The target is a Hit-like protein from Candidatus Gottesmanbacteria.

Target sequence: MTAGIASLCSLSREKSAEVIFEDENTLALLDIFPSAPGHTLIIPKKHYVNITQLSSEELKCLFSSVSKLVTILGRVFDTVSFTIGINQGEISGVPHLHVHIIPRFAGDGGGIVQGVVNNKPKESLKEIGEKIRKEIYE

Starting minibinder: QYYNLEDVLEASENDPEAKEFLDERFEKYLKEIEEAEFGNLTDEQKLQAFNMIGAIMVSEYNKKLKEKQ

The predicted pose of the binder on its target:
């Protein structure tokens, strides 16, 4: 038998997974490196790394859980402000799809999602739009 | 109903069938992550990956308990 479970227990003693919500296809757990009180991760139970791997029904379940957690966390922490997002690909860090739900508060020092990236396009919006519509509609 | 891996591991300490179940699920999920990108993760990212694996294992253990009722 491997030492893997003993290693997991040792590593997680101070940083335990706190499961706070579960439905058929999803789990919600507290982030062990939280950016704010109530910083939550919502994950599919199946191993996916990319949002395009989920069926329509799985996506519905995932984001229904996100919506429920936002309501619950808003009541618990008395806030209506949240940052909700997914880092996908190399920038995700952990190769298992996880949706961040981060309660926001005055003075929390955080920014907004569009501030994460600063890579302004050189092409016009019309040119970019034409490229995208061509791929969608052929 | 358990809510964290530490309590699940304590509850299963003297149950060889439960321990084997948990070991097999841990190895399964660890392998899925390692085949993708586990070797490139920082120590914090590795701990978060274990946290997610732990959450999934807690869910599976609770389900196994309900099936035995």
């Amino acid at each position: 038998m491997t030492a893997g479970i003993a290693s997991l227990c040792s590593l997680s003693r101070e940083k335990s997974a706190e499961v706070i919500f579960e439905d058929e296809n999803t789990l919600a757990l507290l982030d062990i490196f939280p950016s704010a009180p109530g910083h939550t991760l919502i994950i599919p139970k199946k191993h996916y790394v990319n949002i395009t791997q989920l069926s329509s029904e799985e996506l519905k379940c995932l984001f229904s859980s996100v919506s429920k957690l936002v309501t619950i966390l808003g009541r618990v922490f008395d806030t209506v402000s949240f940052t909700i997002g997914i880092n996908q690909g190399e920038i995700s860090g952990v190769p298992h799809l996880h949706v961040h739900i981060i309660p926001r508060f005055a003075g929390d020092g955080g920014g907004i999602v569009q501030g994460v990236v600063n890579n302004k396009p050189k092409e016009s919006l019309k040119e970019i739009g034409e490229k995208i519509r061509k791929e969608i509609y052929e | 109903q358990y809510y964290n891996l530490e309590d699940v591991l304590e509850a299963s300490e003297n149950d060889p069938e439960a321990k084997e179940f948990l070991d097999e699920r841990f190895e399964k999920y660890l392998k899925e992550i390692e085949e993708a990108e586990f070797g490139n993760l920082t120590d914090e990212q590795k701990l978060q990956a274990f946290n997610m694996i732990g959450a999934i294992m807690v869910s599976e253990y609770n389900k196994k308990l309900k099936e035995k009722q």

All structures and binding effects here are predictions from modelled interfaces, not measurements.

The first mutant is N4H/N51V. Of the two, this mutant and the starting design, the better predicted binder is the starting design, which remains the baseline. On binder helix 3, N51 hydrogen bonds to the backbone of target A17 and L30 and rests against target A17 and I32. Valine keeps only the packing, and its branched shape may fit poorly so near the target backbone. Binder loop position 4 only grazes the target as either residue, but its share in the result cannot be separated.

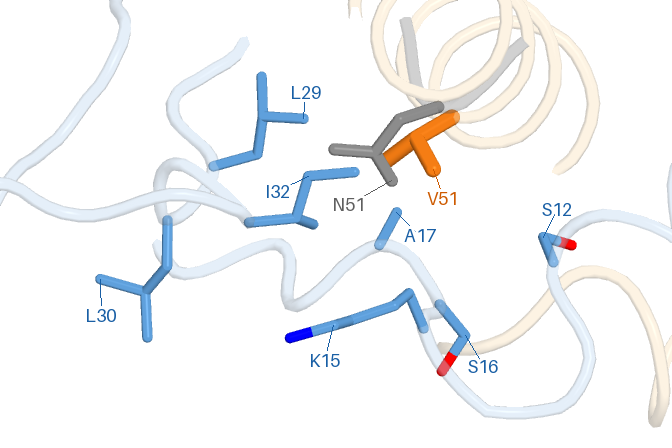
Binder N51V near target A17, L30 and I32, with the old side chain in gray, the new one in orange and target residues in blue. Dashes in these pictures mark polar contacts in a single prediction; the text goes by what most predictions agree on, which may be fewer bonds.

The D23T/F50M mutant is predicted to bind about as well as the baseline. On binder helix 2, D23 lies against target M1, whereas threonine just brushes target I5. On helix 3, replacing F50 with methionine moves its contact from target L8 to L11, plausibly an even trade of hydrophobic packing. Neither mutation is kept.

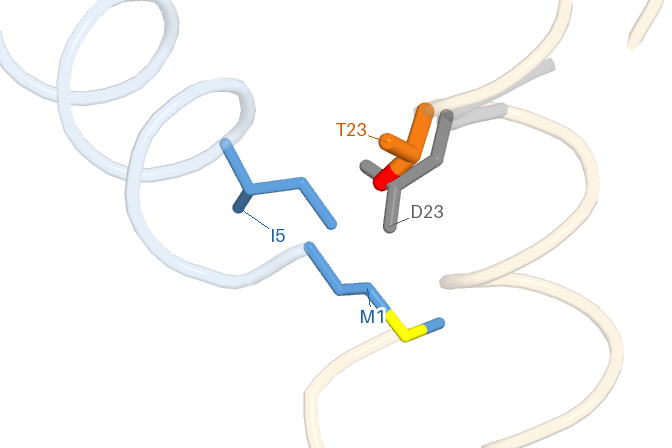
Binder D23T with target M1 and I5.

For L22Q/S59Y, predicted affinity is far lower than the baseline's. S59, on binder helix 3, hydrogen bonds to target E22 and touches target L27. Tyrosine lies against both but makes no such bond, and packing by binder I33 on target P95 and binder Q48 on target V94 disappears. The ring may be too bulky for a site that suits a short hydroxyl. L22Q, on helix 2, also removes a faint contact with target I5 and may contribute.

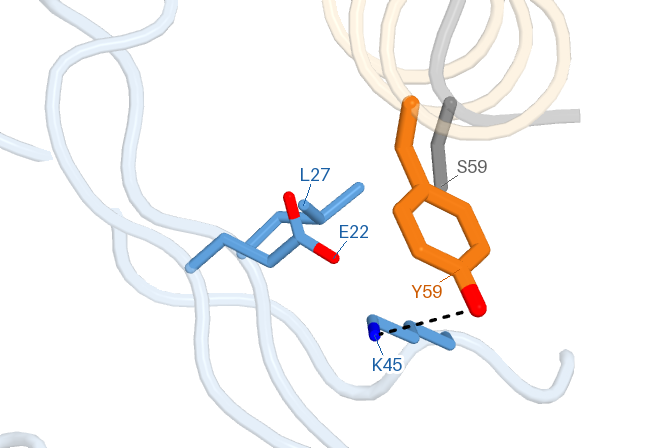
Binder S59Y beside target E22, L27 and K45.

With E32Q/L47E/N51F, binding is expected to decrease relative to the baseline. Binder position 32, on helix 2, stays against target H47. On helix 3, E47 gains a salt bridge to target K15 but puts a charge beside the hydrophobic target residues L11, I32 and F33. Binder F51 exchanges hydrogen bonds to the target backbone for broader packing, and nearby Q48 loses its hydrogen bond to target D31. Charge burial or crowding could outweigh the added contacts.

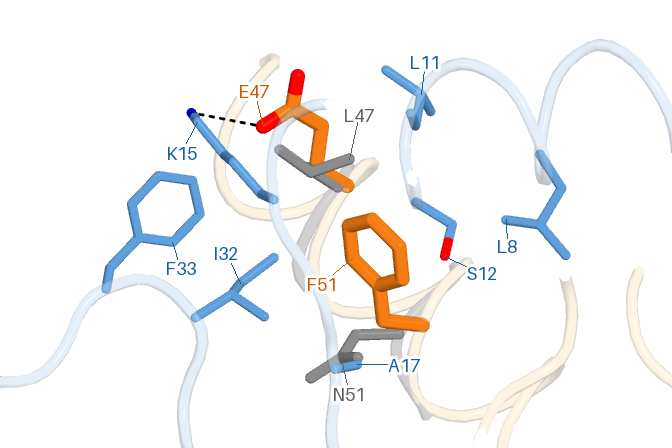
Binder N51F and L47E among target L11, K15, A17, I32 and F33.

Between the baseline and Y3V/E6S, neither is the better predicted binder, so the baseline stands. The backbone hydrogen bond from binder loop residue Y3 to target V19 goes, as does the salt bridge from E6 on helix 1 to target R13. These interactions appear dispensable, although a new hydrogen bond from binder S59 to target K45 may compensate.

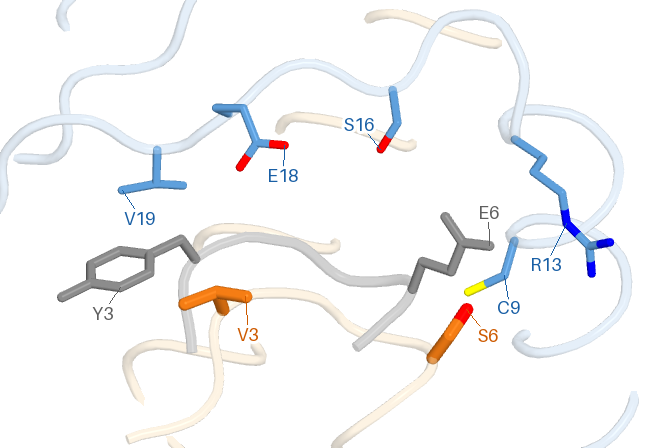
Binder E6S and Y3V with target C9, R13 and V19.

The Y3W/A49V mutant is much the same as the baseline in computed binding and is not kept. Binder W3 retains the backbone hydrogen bond to target V19 and adds packing there. On binder helix 3, A49 only skims target V94, while valine reaches target P95. The extra hydrophobic contact brings no evident benefit, perhaps because binder A55 loses touch with target L29.

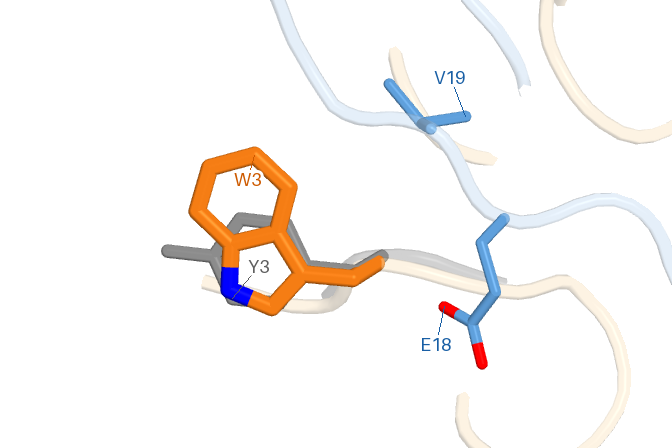
Binder Y3W next to target E18 and V19.

For D23E/N51A, predicted affinity is higher than the baseline's, and this mutant becomes the new baseline. The longer acid at binder position 23 contacts target I5 instead of M1. Binder A51 gives up the hydrogen bonds to the target backbone but still sits against target I32, so those bonds are evidently not essential. Given the valine and phenylalanine mutants, a small side chain may fit best here, though neither mutation is tested alone.

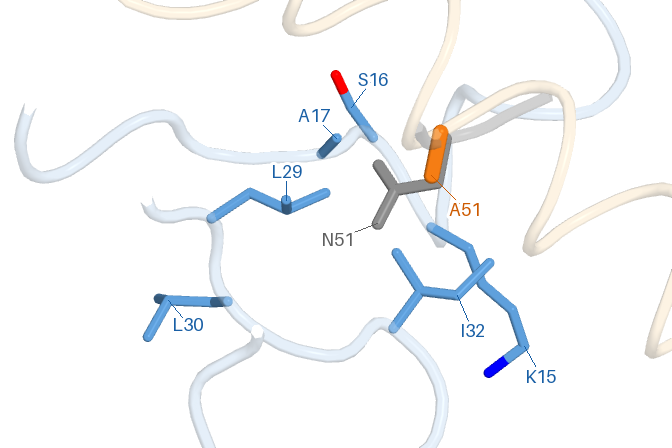
Binder N51A near target A17, L30 and I32.

Once N4M/F26H is introduced, binding is expected to fall below the baseline. In this baseline, binder N4 hydrogen bonds to target E18, which methionine can only lean against. F26, on binder helix 2, covers target G4, I5 and L8, and the smaller, more polar histidine retains only L8. Either the lost bond or poorer coverage of this nonpolar patch could explain the drop.

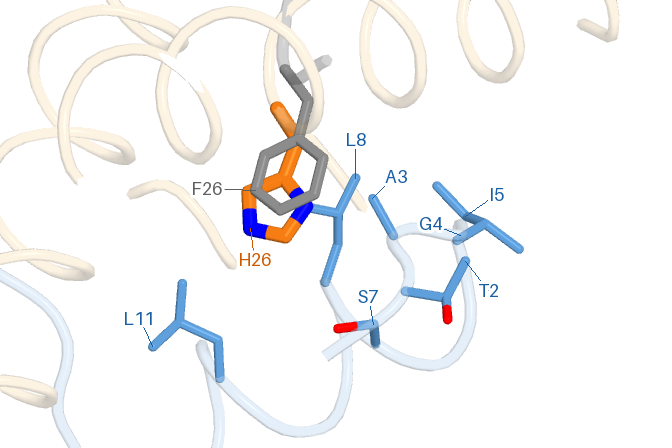
Binder F26H with target G4, I5 and L8.

Comparing Y3R/A36Y with the baseline, the predictions favor neither, and the baseline is unchanged. Binder R3 preserves the hydrogen bond to target V19, as suits an interaction between backbones. On binder helix 2, A36 rests on target P95, whereas tyrosine finds no stable partner. That loss carries no apparent cost in this pairing.

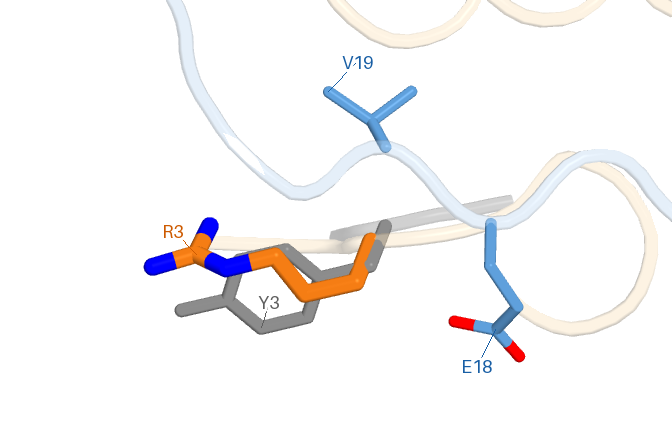
Binder Y3R next to target E18 and V19.

The E44R/I56L mutant is a stronger predicted binder than the baseline and replaces it. Both positions lie on binder helix 3. Residue 44 stays against target F33 with its charge reversed, and arginine generally suits an aromatic face better than glutamate does. Leucine at 56 keeps the contacts with target L27 and I43 and also reaches target K45, suggesting a better fit of shape. Either mutation, or both, may supply the gain.

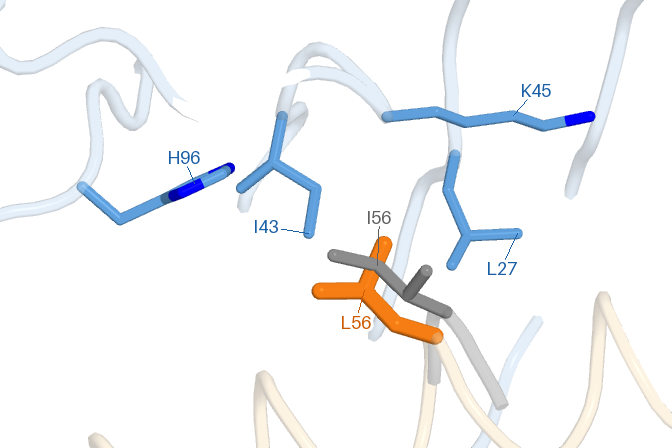
Binder I56L among target L27, I43 and K45.

For Q1G/E37A/Q45E, modelled affinity is higher than the baseline's, and all three mutations are carried forward. Binder position 1 has no lasting target contact before or after. In the binder loop following helix 2, A37 lightly touches target P95, where glutamate had no steady partner. Position 45, on helix 3, lies against target G93 as either amide or acid. These small contact changes do not explain the improvement.

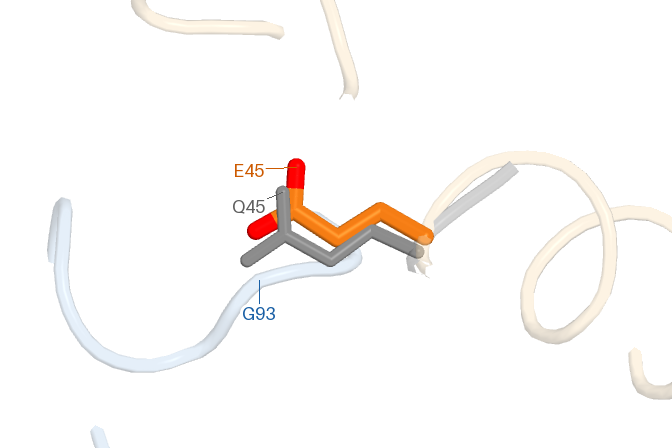
Binder Q45E beside target G93.

With D43P/G54A, binding is expected to decrease from the baseline. Both sites are on binder helix 3, and position 43 does not engage the target in either form. The added methyl at 54 grazes target L8 and A17, while binder V58 loses its packing on target V19 and binder F26 gains contact with target I5. The methyl may hinder close approach, or proline may disturb the helix.

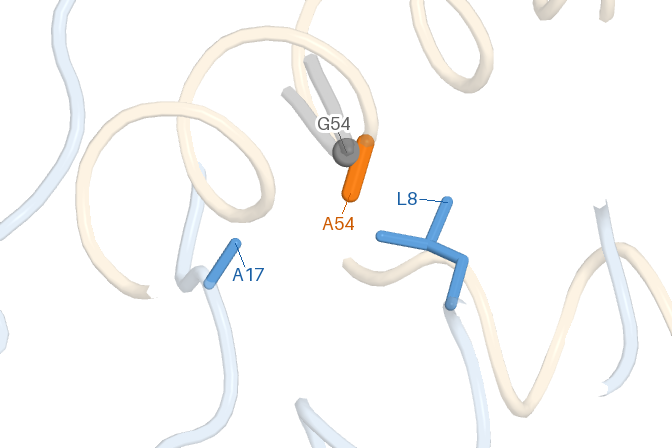
Binder G54A with target L8 and A17.

Of the baseline and D15S/N40G/L47M, the better predicted binder is the baseline. Binder loop positions 15 and 40 make no stable target contact in either design. Binder M47 stays on target F33 and extends to target K15, yet binder loop residue F38 comes away from target G89 and E90. One possibility is that glycine at 40 loosens the loop that positions F38.

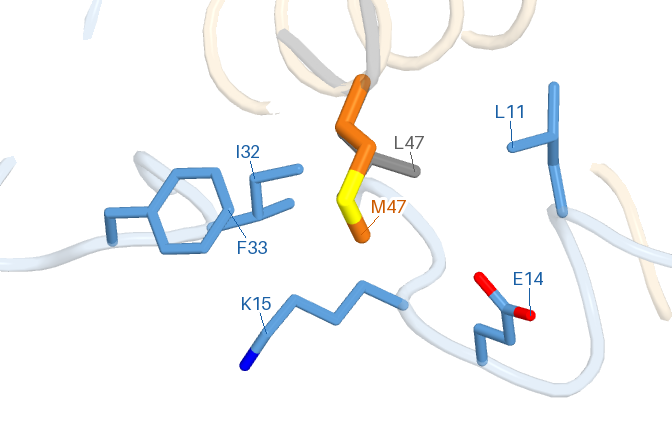
Binder L47M near target K15 and F33.

The K19A/A36S mutant is predicted to bind like the baseline and is not adopted. On binder helix 2, A19 brushes target I5, which lysine did not. Binder S36 stays against target P95 and adds a hydrogen bond to target H47, which also gains a backbone hydrogen bond with binder E32. Such polar contacts may do little more than replace bonds to water.

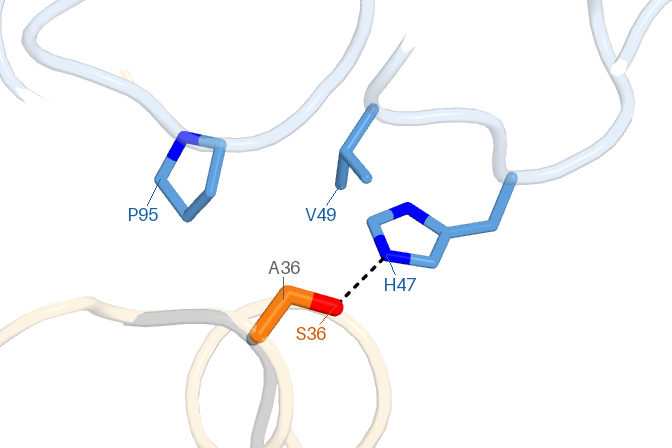
Binder A36S with target H47, V49 and P95.

For L22I/M52I, predicted affinity is lower than the baseline's. M52, on binder helix 3, nestles among target I43, V94 and H98. Isoleucine keeps target V94 and picks up H96 but loses I43 and H98, which suggests that the site rewards methionine's reach and flexibility. L22I also removes the binder's light touch on target I5 at that position, so the cause is not isolated.

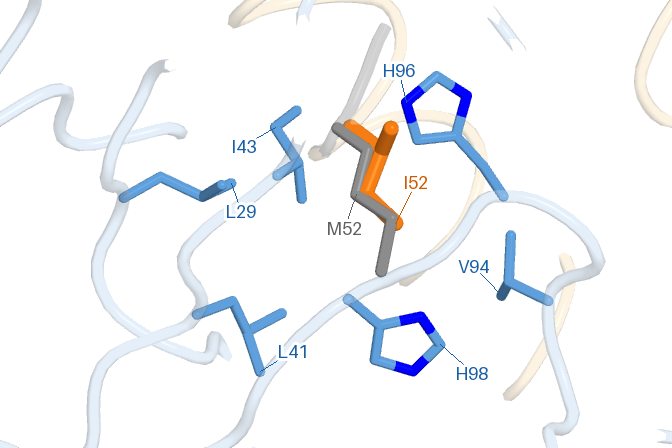
Binder M52I among target I43, V94, H96 and H98.

Once F38G/E45Q/M52I is introduced, binding is expected to weaken relative to the baseline. Binder I52 again loses target I43 and H98. Glycine at binder position 38 removes the ring that lay against target G89 and E90, while binder Q45 still meets target G93. Farther away, hydrogen bonds from binder Y3 and N4 to target V19 and E18 disappear. The result fits a role for both F38 and M52, without excluding one for E45.

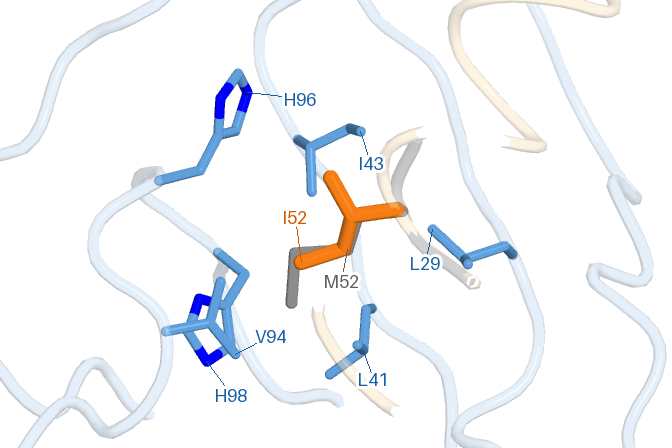
Binder M52I with target L29, L41, I43, V94, H96 and H98.

Between K19A/F26Q and the baseline, the predictions favor the baseline. Binder Q26 keeps contact with target L8 and adds a hydrogen bond to the backbone of target A3, while binder A19 again skims target I5. Since K19A appeared earlier without a net cost, F26Q is the likelier cause. A hydrogen bond seems a poor substitute for a hydrophobic ring here.

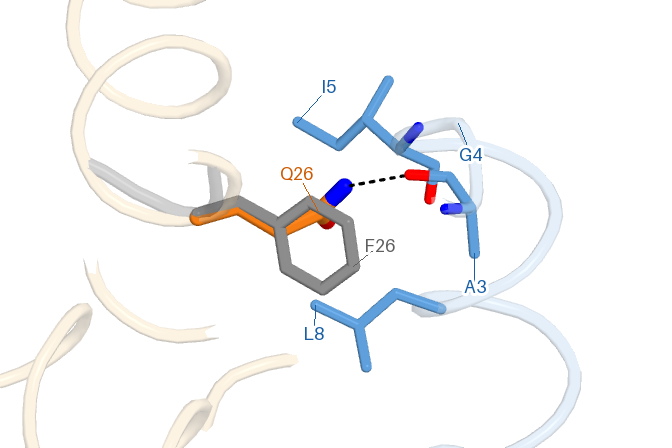
Binder F26Q near target A3, I5 and L8.

The E23D/F26R/A37L mutant is a far weaker predicted binder than the baseline. Binder D23 and L37 lose their predecessors' faint contacts with target I5 and P95, respectively. Binder R26 moves from target L8 to I5, bringing a charge to a hydrophobic patch. Elsewhere, binder E32 gains hydrogen bonds to target H47 and H96, but binder Y3 and N4 lose theirs, and binder I33 leaves target P95. Losing F26 is a plausible cause, though the other mutations may add to the drop.

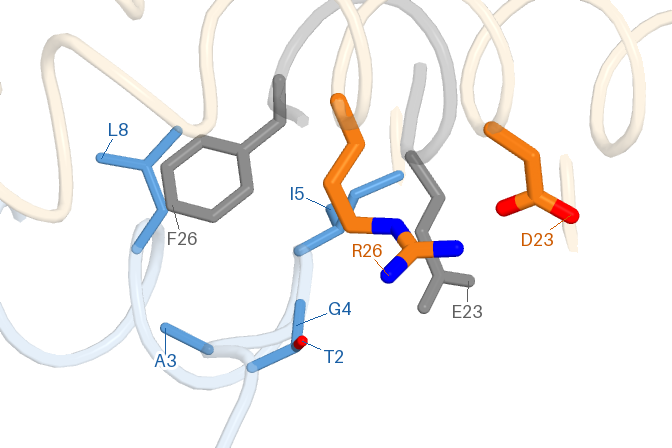
Binder F26R and E23D with target G4, I5 and L8.

The best design overall carries Q1G/D23E/E37A/E44R/Q45E/N51A/I56L. It is predicted to bind far better than the starting design, and its interface is modelled with confidence.

Final sequence: GYYNLEDVLEASENDPEAKEFLEERFEKYLKEIEEAAFGNLTDREKLQAFAMIGALMVSEYNKKLKEKQ

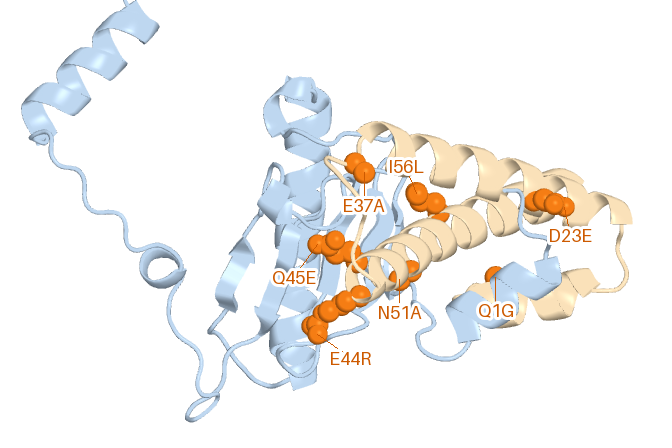
The final complex, with the target in pale blue, the binder in pale orange and side chains that differ from the start as orange spheres.

For this target, the predictions favor a largely hydrophobic face on binder helix 3 with carefully sized side chains. Every mutant combines mutations, so the preference at each position is an inference. The favored arrangement is a small alanine at 51 against target I32, a flexible methionine at 52 reaching target I43, V94 and H98, and leucine at 56 over target L27, I43 and K45. Binder R44 and L47 meet target F33, binder E45 rests on target G93, and a short serine at 59 hydrogen bonds to target E22.

Beyond that helix, the predictions favor binder F26 against target L8 and binder F38 against target G89 and E90, with glutamate at 23 and alanine at 37. Binder N4, which bonds to target E18, also looks worth retaining, while binder positions 3 and 36 tolerate varied side chains.

The binder changes to avoid, on these predictions, are polar or charged residues at 26, branched or bulky ones at 51, isoleucine at 52 and a large ring at 59. An acid at 47 and glycine at 38 or 40 are also suspect. An added hydrogen bond or salt bridge does not reliably improve predicted binding, particularly when it replaces a well-placed hydrophobic side chain.